Client: The target is a NO VEIN domain-containing protein from an unclassified Streptomyces: MERQYGVPREESWKSGLRQHVLADGSGDDSLGYDFLIHDGDRTLLYEVKASTGDRGEFELGESEVERASHLRPDETYTIVYVTHVLDNTHRRITPLPNPFSAPGLAGYRLVGTAMRLRFELPPG

The starting design is a 73-residue minibinder: QKFDIRLKSKKLKKLFFKHMRQAVLDQFGEEALEEVKHLLDPDNEEEPTPEQQKIIDEANDIGQRAYIEDVQQ

Predicted structure:
């Protein structure tokens, strides 16, 4: 039997993501996450957000807000952000912090009004 | 790079906008709030002017922190 604790956390979430994709992304929308991984006594929750581009934005619904904002001490919540989801050549998959954690506060902006598009200047 | 998160439901937007309105009031006073309060409403369909958007952007850090603290209680 392979030791469960010998699998690096990064590889574990990639395995869970692969299984989530093979299940055609279906899941129970009321859970507030798409899949989970047990890593010893910790429960690692993952929510997949995909974009056809790389605009650095996604939506949260009520179940996701509730789940991510009320974690048990043994739980983590990670956004699995997929850019260029329809382009096999440029698709990138990036883990992002829980929006309701301290790193999330630094890296995210909540927008509830008009859509705010990213402004990018061309490289010089 | 900062990521934008949109709140999907009217219920979530109402709570977020409550905190945003309070943040504008606290930081910039009643006149600033009067300029933007209709934009901080789930039913709003108007686009902000650049000056209104600046007020909203400058209040956002305080407003979203207050929102996050509220939802985590």
């Amino acid at each position: 039997m392979e030791r469960q604790y010998g699998v690096p956390r990064e590889e574990s979430w990639k395995s869970g993501l692969r299984q989530h994709v093979l299940a055609d992304g279906s899941g129970d929308d009321s859970l507030g996450y798409d899949f989970l991984i047990h890593d010893g006594d910790r429960t690692l929750l993952y929510e997949v957000k995909a974009s056809t581009g790389d605009r650095g934005e996604f939506e949260l619904g009520e179940s996701e807000v509730e789940r991510a904002s009320h974690l048990r001490p043994d739980e983590t919540y990670t956004i699995v952000y997929v850019t260029h989801v329809l382009d096999n050549t440029h698709r990138r998959i990036t883990p992002l912090p829980n929006p309701f954690s301290a790193p999330g506060l630094a890296g995210y902006r909540l927008v509830g009004t008009a859509m705010r598009l990213r402004f990018e200047l061309p490289p010089g | 790079q900062k990521f934008d998160i949109r709140l999907k439901s009217k219920k979530l937007k109402k709570l977020f906008f409550k905190h945003m309105r309070q943040a504008v009031l606290d930081q910039f006073g009643e006149e600033a709030l009067e300029e933007v309060k209709h934009l901080l409403d789930p039913d709003n369909e108007e686009e902000p002017t650049p000056e209104q958007q600046k007020i909203i952007d400058e209040a956002n850090d305080i407003g979203q922190r207050a929102y996050i603290e509220d939802v985590q209680q």

Where do they meet?

Consultant: Every structure and binding effect here is computed, not measured. The binder's strand pairs backbone to backbone with target Gly56, Phe58 and Leu60 on one side and Gly107, Arg109 and Val111 on the other. Its first helix lies near target Glu62 and Gly112, and its third runs past target Phe100, Leu105 and Leu110.

Client: Is Asp4→Gln worth pursuing for binding?

Consultant: Not here; predicted binding is essentially unchanged. In the binder's strand, Asp4 forms a salt bridge with target Arg109 but sits near negative Glu57. Gln keeps the backbone pairing and reaches target Arg116 and Leu117. Removing the charge removes both attraction and repulsion, which may cancel.

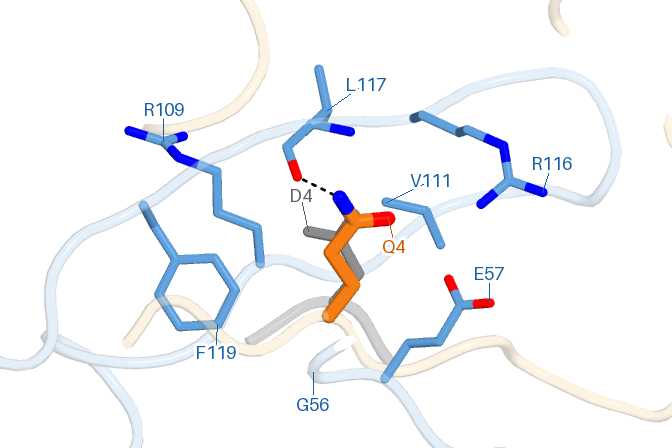
Asp4→Gln near target Glu57, Arg109 and Arg116, with the old side chain gray, the new one orange and target residues blue. Only one of the repeated predictions is pictured each time, with dashes for its possible hydrogen bonds; the text follows the consensus of the predictions, so the two can differ.

Client: Does Lys11→Ala make a better binder than the working design?

Consultant: No, they are predicted to be on par. Lys11, in the binder's first helix, rests against target Glu62, which Ala only grazes. The long, positive side chain seems dispensable.

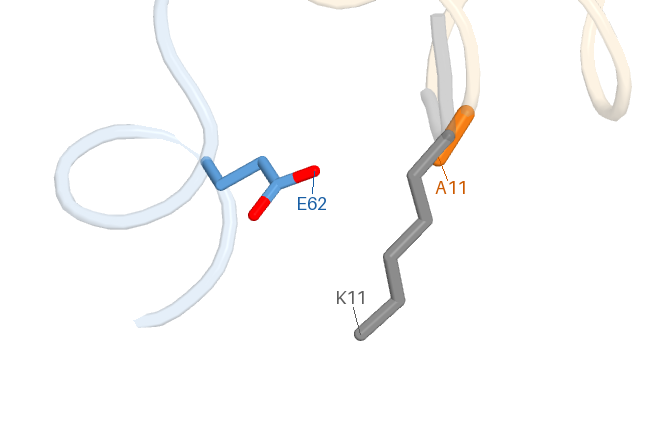
Lys11→Ala beside target Glu62.

Client: How does binding shift, if at all, with Lys11→Ser?

Consultant: It shows no real shift in the prediction. Ser replaces Lys's contact with a hydrogen bond to target Glu62, perhaps worth little because water competes for such bonds.

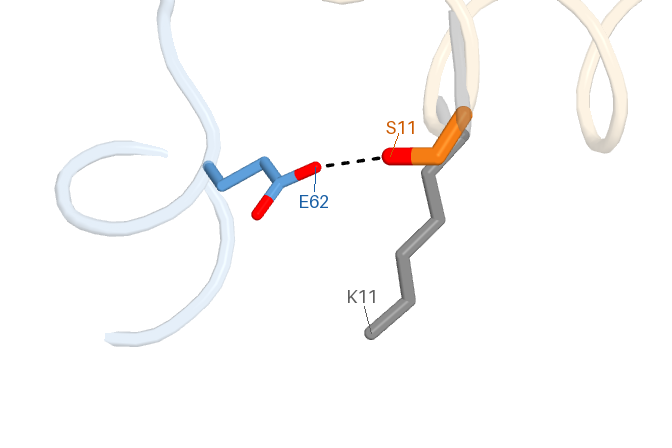
Lys11→Ser beside target Glu62.

Client: Is Asn60→Arg worth pursuing?

Consultant: Not for binding, which is modelled as about the same. In the binder's third helix, Arg keeps Asn's contact with target Arg109 and its hydrogen bond to the backbone of target Leu110. The positive charge beside Arg109 appears tolerated. The starting sequence remains the working design.

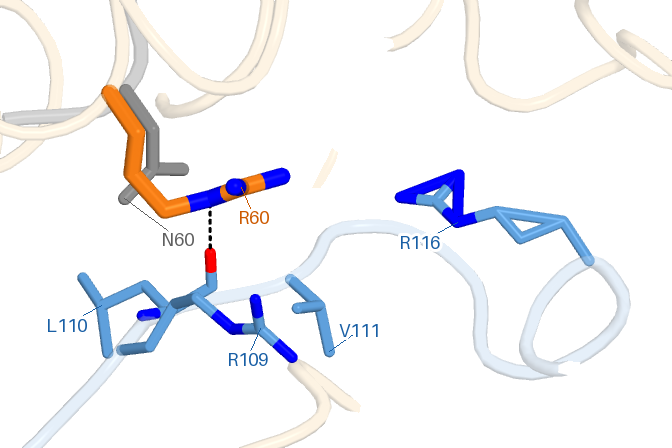
Asn60→Arg near target Arg109 and Leu110.

Client: Does Phe3→Tyr + Glu47→Leu beat the working design?

Consultant: Yes, it is the better predicted binder, and both edits carry forward. Tyr3, in the strand, nestles against target Gly56, Tyr81, Leu96 and Tyr108 just as Phe does, keeping an aromatic ring among largely hydrophobic neighbours. Binder loop position 47 has no lasting target contact as either Glu or Leu. The contacts don't explain the gain, and neither edit can be credited alone.

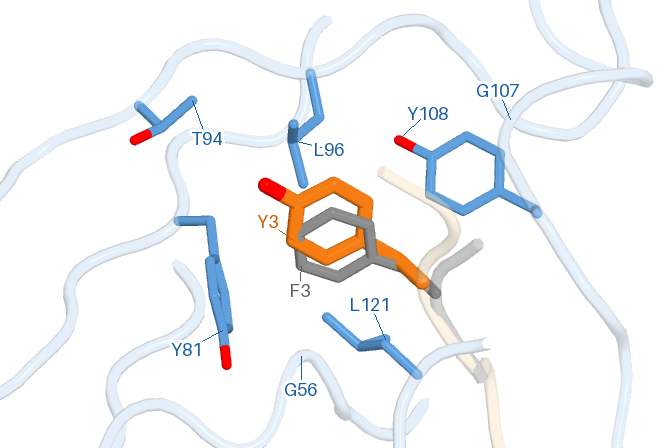
Phe3→Tyr among target Gly56, Tyr81, Leu96 and Tyr108.

Client: What happens to binding with Arg6→Met?

Consultant: It is expected to stay level. Met preserves the strand's backbone bonds to target Phe58 and Leu60 and its contact with Glu59, while touching Glu57 instead of Val111. The backbone may matter more here than the charge.

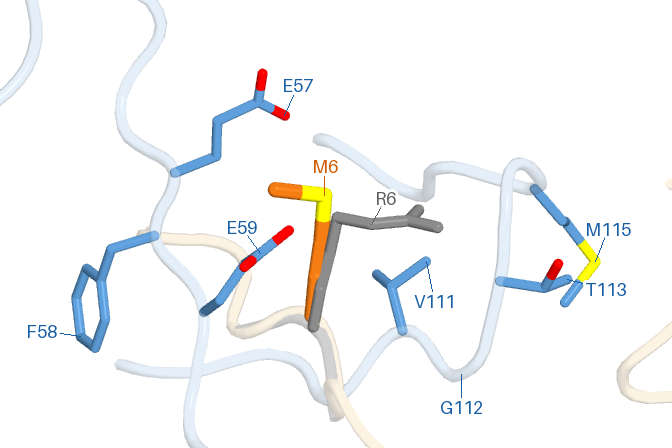
Arg6→Met near target Glu57, Phe58 and Glu59.

Client: Is Asp4→Gln worth pursuing in the present working design?

Consultant: Yes, it is predicted to bind better, and it carries forward. In this background Asp4 has no salt bridge to target Arg109 but still sits near Glu57, so neutral Gln plausibly relieves repulsion without giving up attraction. Binder Leu7 also gains a backbone bond to target Val111, and binder Ile68 meets target Leu110. An edit's value can depend on the rest of the design.

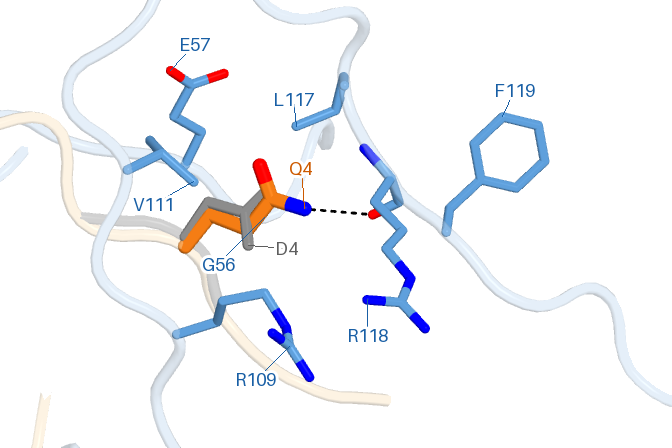
Asp4→Gln near target Glu57, Arg109 and Val111.

Client: Is Asn60→Asp a better binder than the working design?

Consultant: No, it is a poorer one by prediction, so Asn stays. Asp gains a salt bridge with target Arg109 but loses the hydrogen bond to target Leu110's backbone. Asn and Arg can both donate to a backbone carbonyl and Asp cannot, which may outweigh the matched charges.

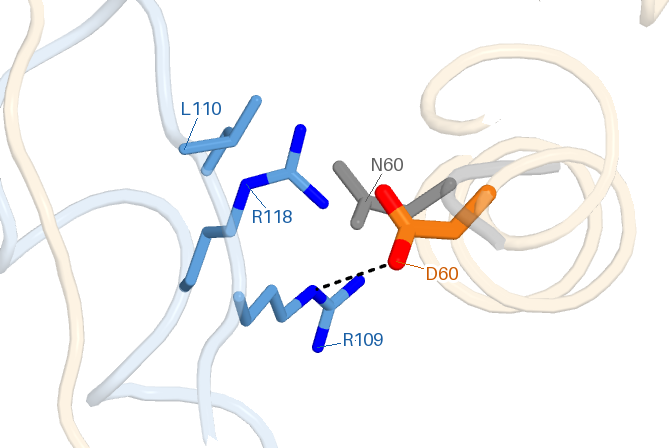
Asn60→Asp near target Arg109 and Leu110.

Client: How does binding shift with Phe17→Leu?

Consultant: It shifts sharply upward in the model, and Leu17 joins the working design. In the binder's first helix, Phe17 lies against target Gly112 and Thr113; Leu touches only Gly112. Elsewhere, binder Gln64 gains contact with target Leu105, and binder Tyr67 and Val71 with target Phe100. Binder Lys11 leaves target Glu62, while binder Ile68 loses its contact with target Leu110 and Asn60 its bond there, so that bond is not indispensable. Perhaps the smaller side chain lets the binder settle better onto the hydrophobic patch.

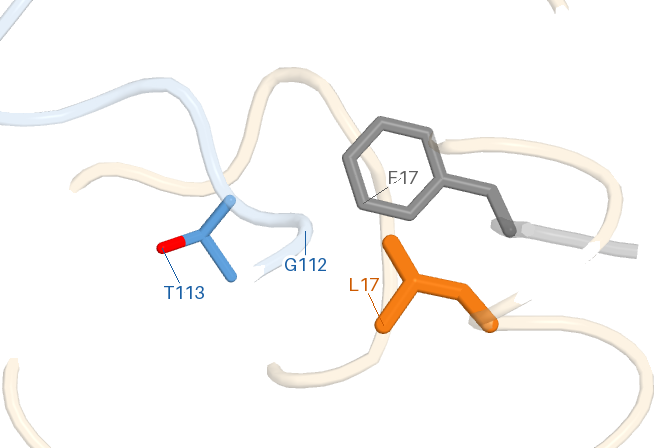
Phe17→Leu beside target Gly112 and Thr113.

Client: Is Leu39→Phe worth pursuing?

Consultant: Not for binding; the prediction hardly moves. From the binder's second helix, either residue only skims target Thr113, so the ring probably has little to bury against.

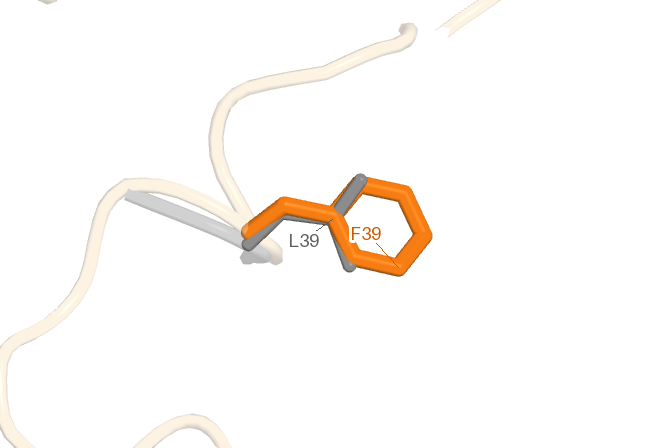
Leu39→Phe, with no target residue close enough to be drawn.

Client: Does Arg6→Glu improve on the working design?

Consultant: No, their computed binding is comparable. Binder Arg6 now forms a salt bridge with target Glu57 but lies near positive Arg116. Glu bridges to Arg116 instead and lies near negative Glu59. Either charge finds a partner and a repelling neighbour, and the backbone pairing persists.

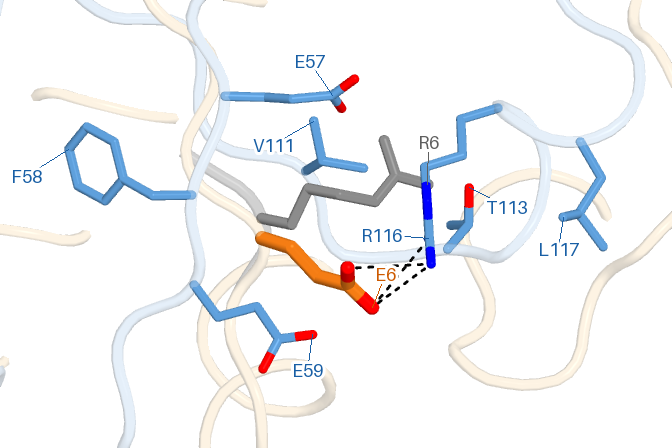
Arg6→Glu near target Glu57, Glu59 and Arg116.

Client: Which way, if any, does Gln64→Glu move binding?

Consultant: Steeply downward, as predicted, so Gln stays. From the binder's third helix, Gln64 touches target Leu105 and Leu110 and hydrogen-bonds to the backbone of Tyr108 and Leu110. Glu keeps only the Leu110 interactions, and binder Tyr67 loses target Phe100. Gln's amide both donates and accepts hydrogen bonds, whereas charged Glu only accepts. Placing that charge among leucines probably adds to the cost.

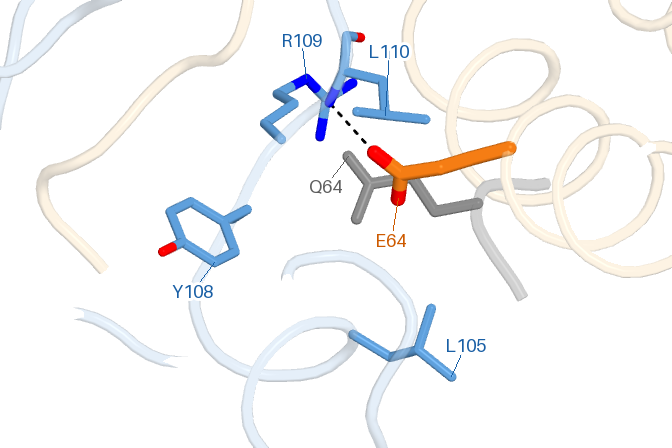
Gln64→Glu near target Leu105, Tyr108 and Leu110.

Client: Is Tyr67→Phe worth pursuing?

Consultant: Not for binding, which is expected to be similar. In the binder's third helix, Tyr67 touches target Phe100 and Leu110, while Phe retains only Leu110. The hydroxyl seems unnecessary, and that lost contact alone probably does not explain the drop with Glu64.

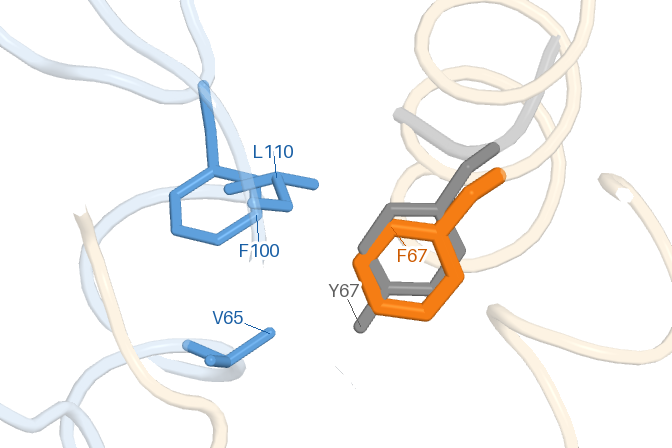
Tyr67→Phe near target Phe100 and Leu110.

Client: Is Arg6→Lys + Lys13→Ala the better binder?

Consultant: No, it is modelled on par with the working design. Lys6 keeps the backbone pairing and the contact with target Glu59, shedding both the Glu57 salt bridge and the Arg116 repulsion. Ala13, in the binder's first helix, touches target Gly112 as Lys does. Both edits seem tolerated, though opposing effects could cancel.

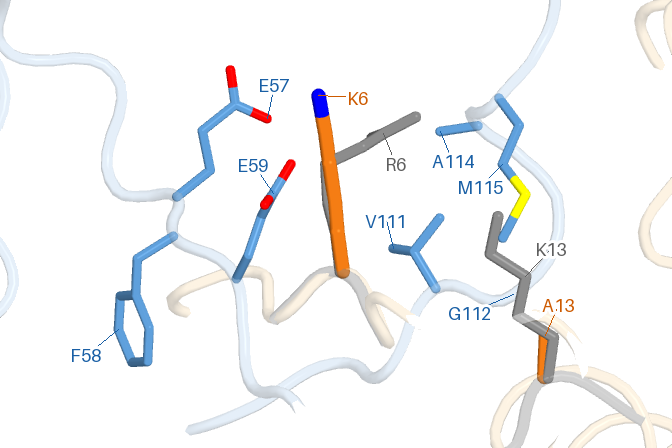
Arg6→Lys + Lys13→Ala, with target Glu57, Glu59 and Gly112.

Client: Does binding shift with Pro42→Glu?

Consultant: Not appreciably in the prediction. This binder loop residue hydrogen-bonds to target Ala114 backbone to backbone, which either residue can do.

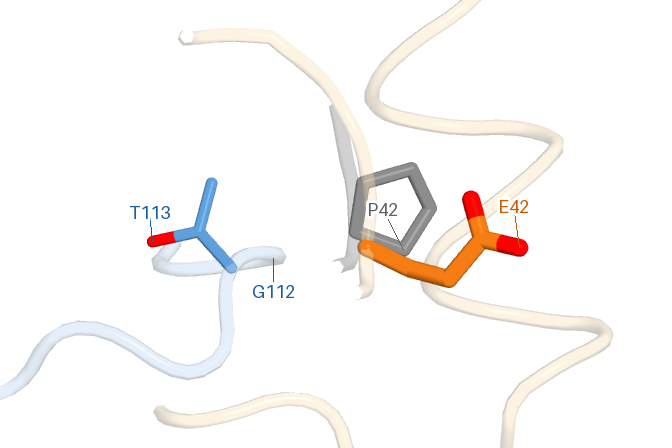
Pro42→Glu near target Gly112 and Thr113.

Client: Is Arg65→Ser worth pursuing?

Consultant: Not for binding; the computed result is much the same. Both residues merely brush target Leu105 from the binder's third helix, so there is probably little to lose.

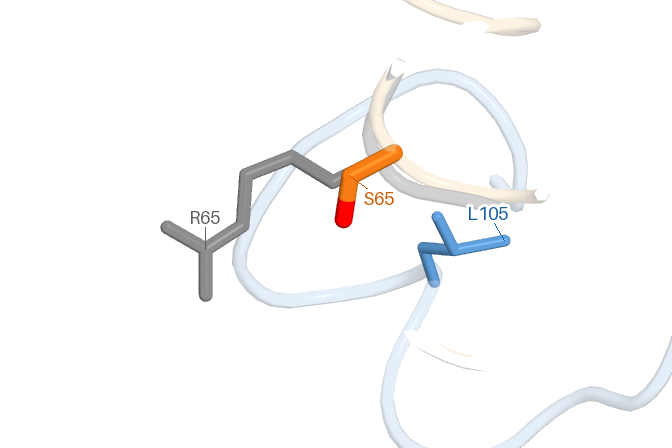
Arg65→Ser near target Leu105.

Client: Does Asp43→Trp outdo the working design?

Consultant: No, they are predicted to bind about equally. Asp43, in a binder loop, makes no persistent target contact, and even bulky Trp only grazes target Ala114.

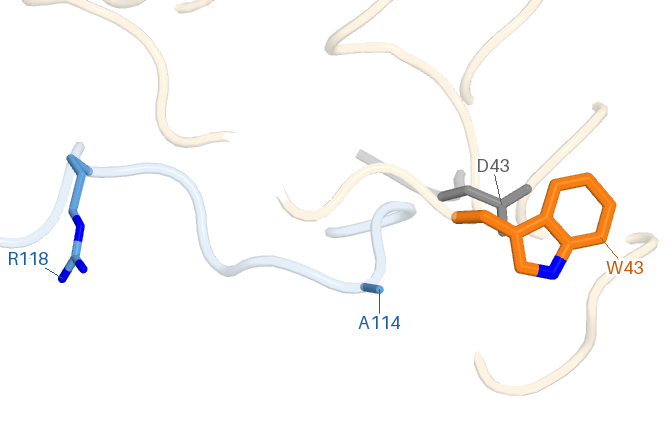
Asp43→Trp near target Ala114 and Arg118.

Client: Which design is best overall?

Consultant: The one carrying Phe3→Tyr + Asp4→Gln + Phe17→Leu + Glu47→Leu. It is predicted to bind far better than the start, with a confidently modelled interface.

Its sequence is: QKYQIRLKSKKLKKLFLKHMRQAVLDQFGEEALEEVKHLLDPDNEELPTPEQQKIIDEANDIGQRAYIEDVQQ

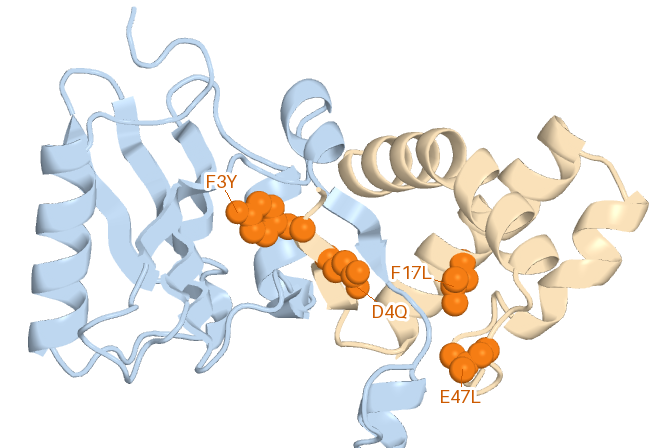
The final complex, with the target pale blue, the binder pale orange and side chains that differ from the start as orange spheres.

Client: What does this target want from a binder?

Consultant: The predictions favor a strand paired with the target on both edges. It carries aromatic Tyr3 against target Tyr81, Leu96 and Tyr108, and hydrophobic Ile5, never varied here, against target Phe58, Leu60 and Leu110. Neutral Gln suits binder position 4 when Asp would face target Glu57 without a compensating salt bridge.

In the helices, they favor Leu over Phe at binder position 17, beside target Gly112, and Gln64's amide against the backbone of target Tyr108 and Leu110. Binder Tyr67, Ile68 and Val71 supply hydrophobic cover for target Phe100, and Phe also serves at 67.

Binder positions 6, 11, 39, 42, 43 and 65 tolerate the edits tried without predicted gain. The predictions argue against Asp at binder position 60 and especially Glu at 64, where an acid replaces an amide facing the target's backbone.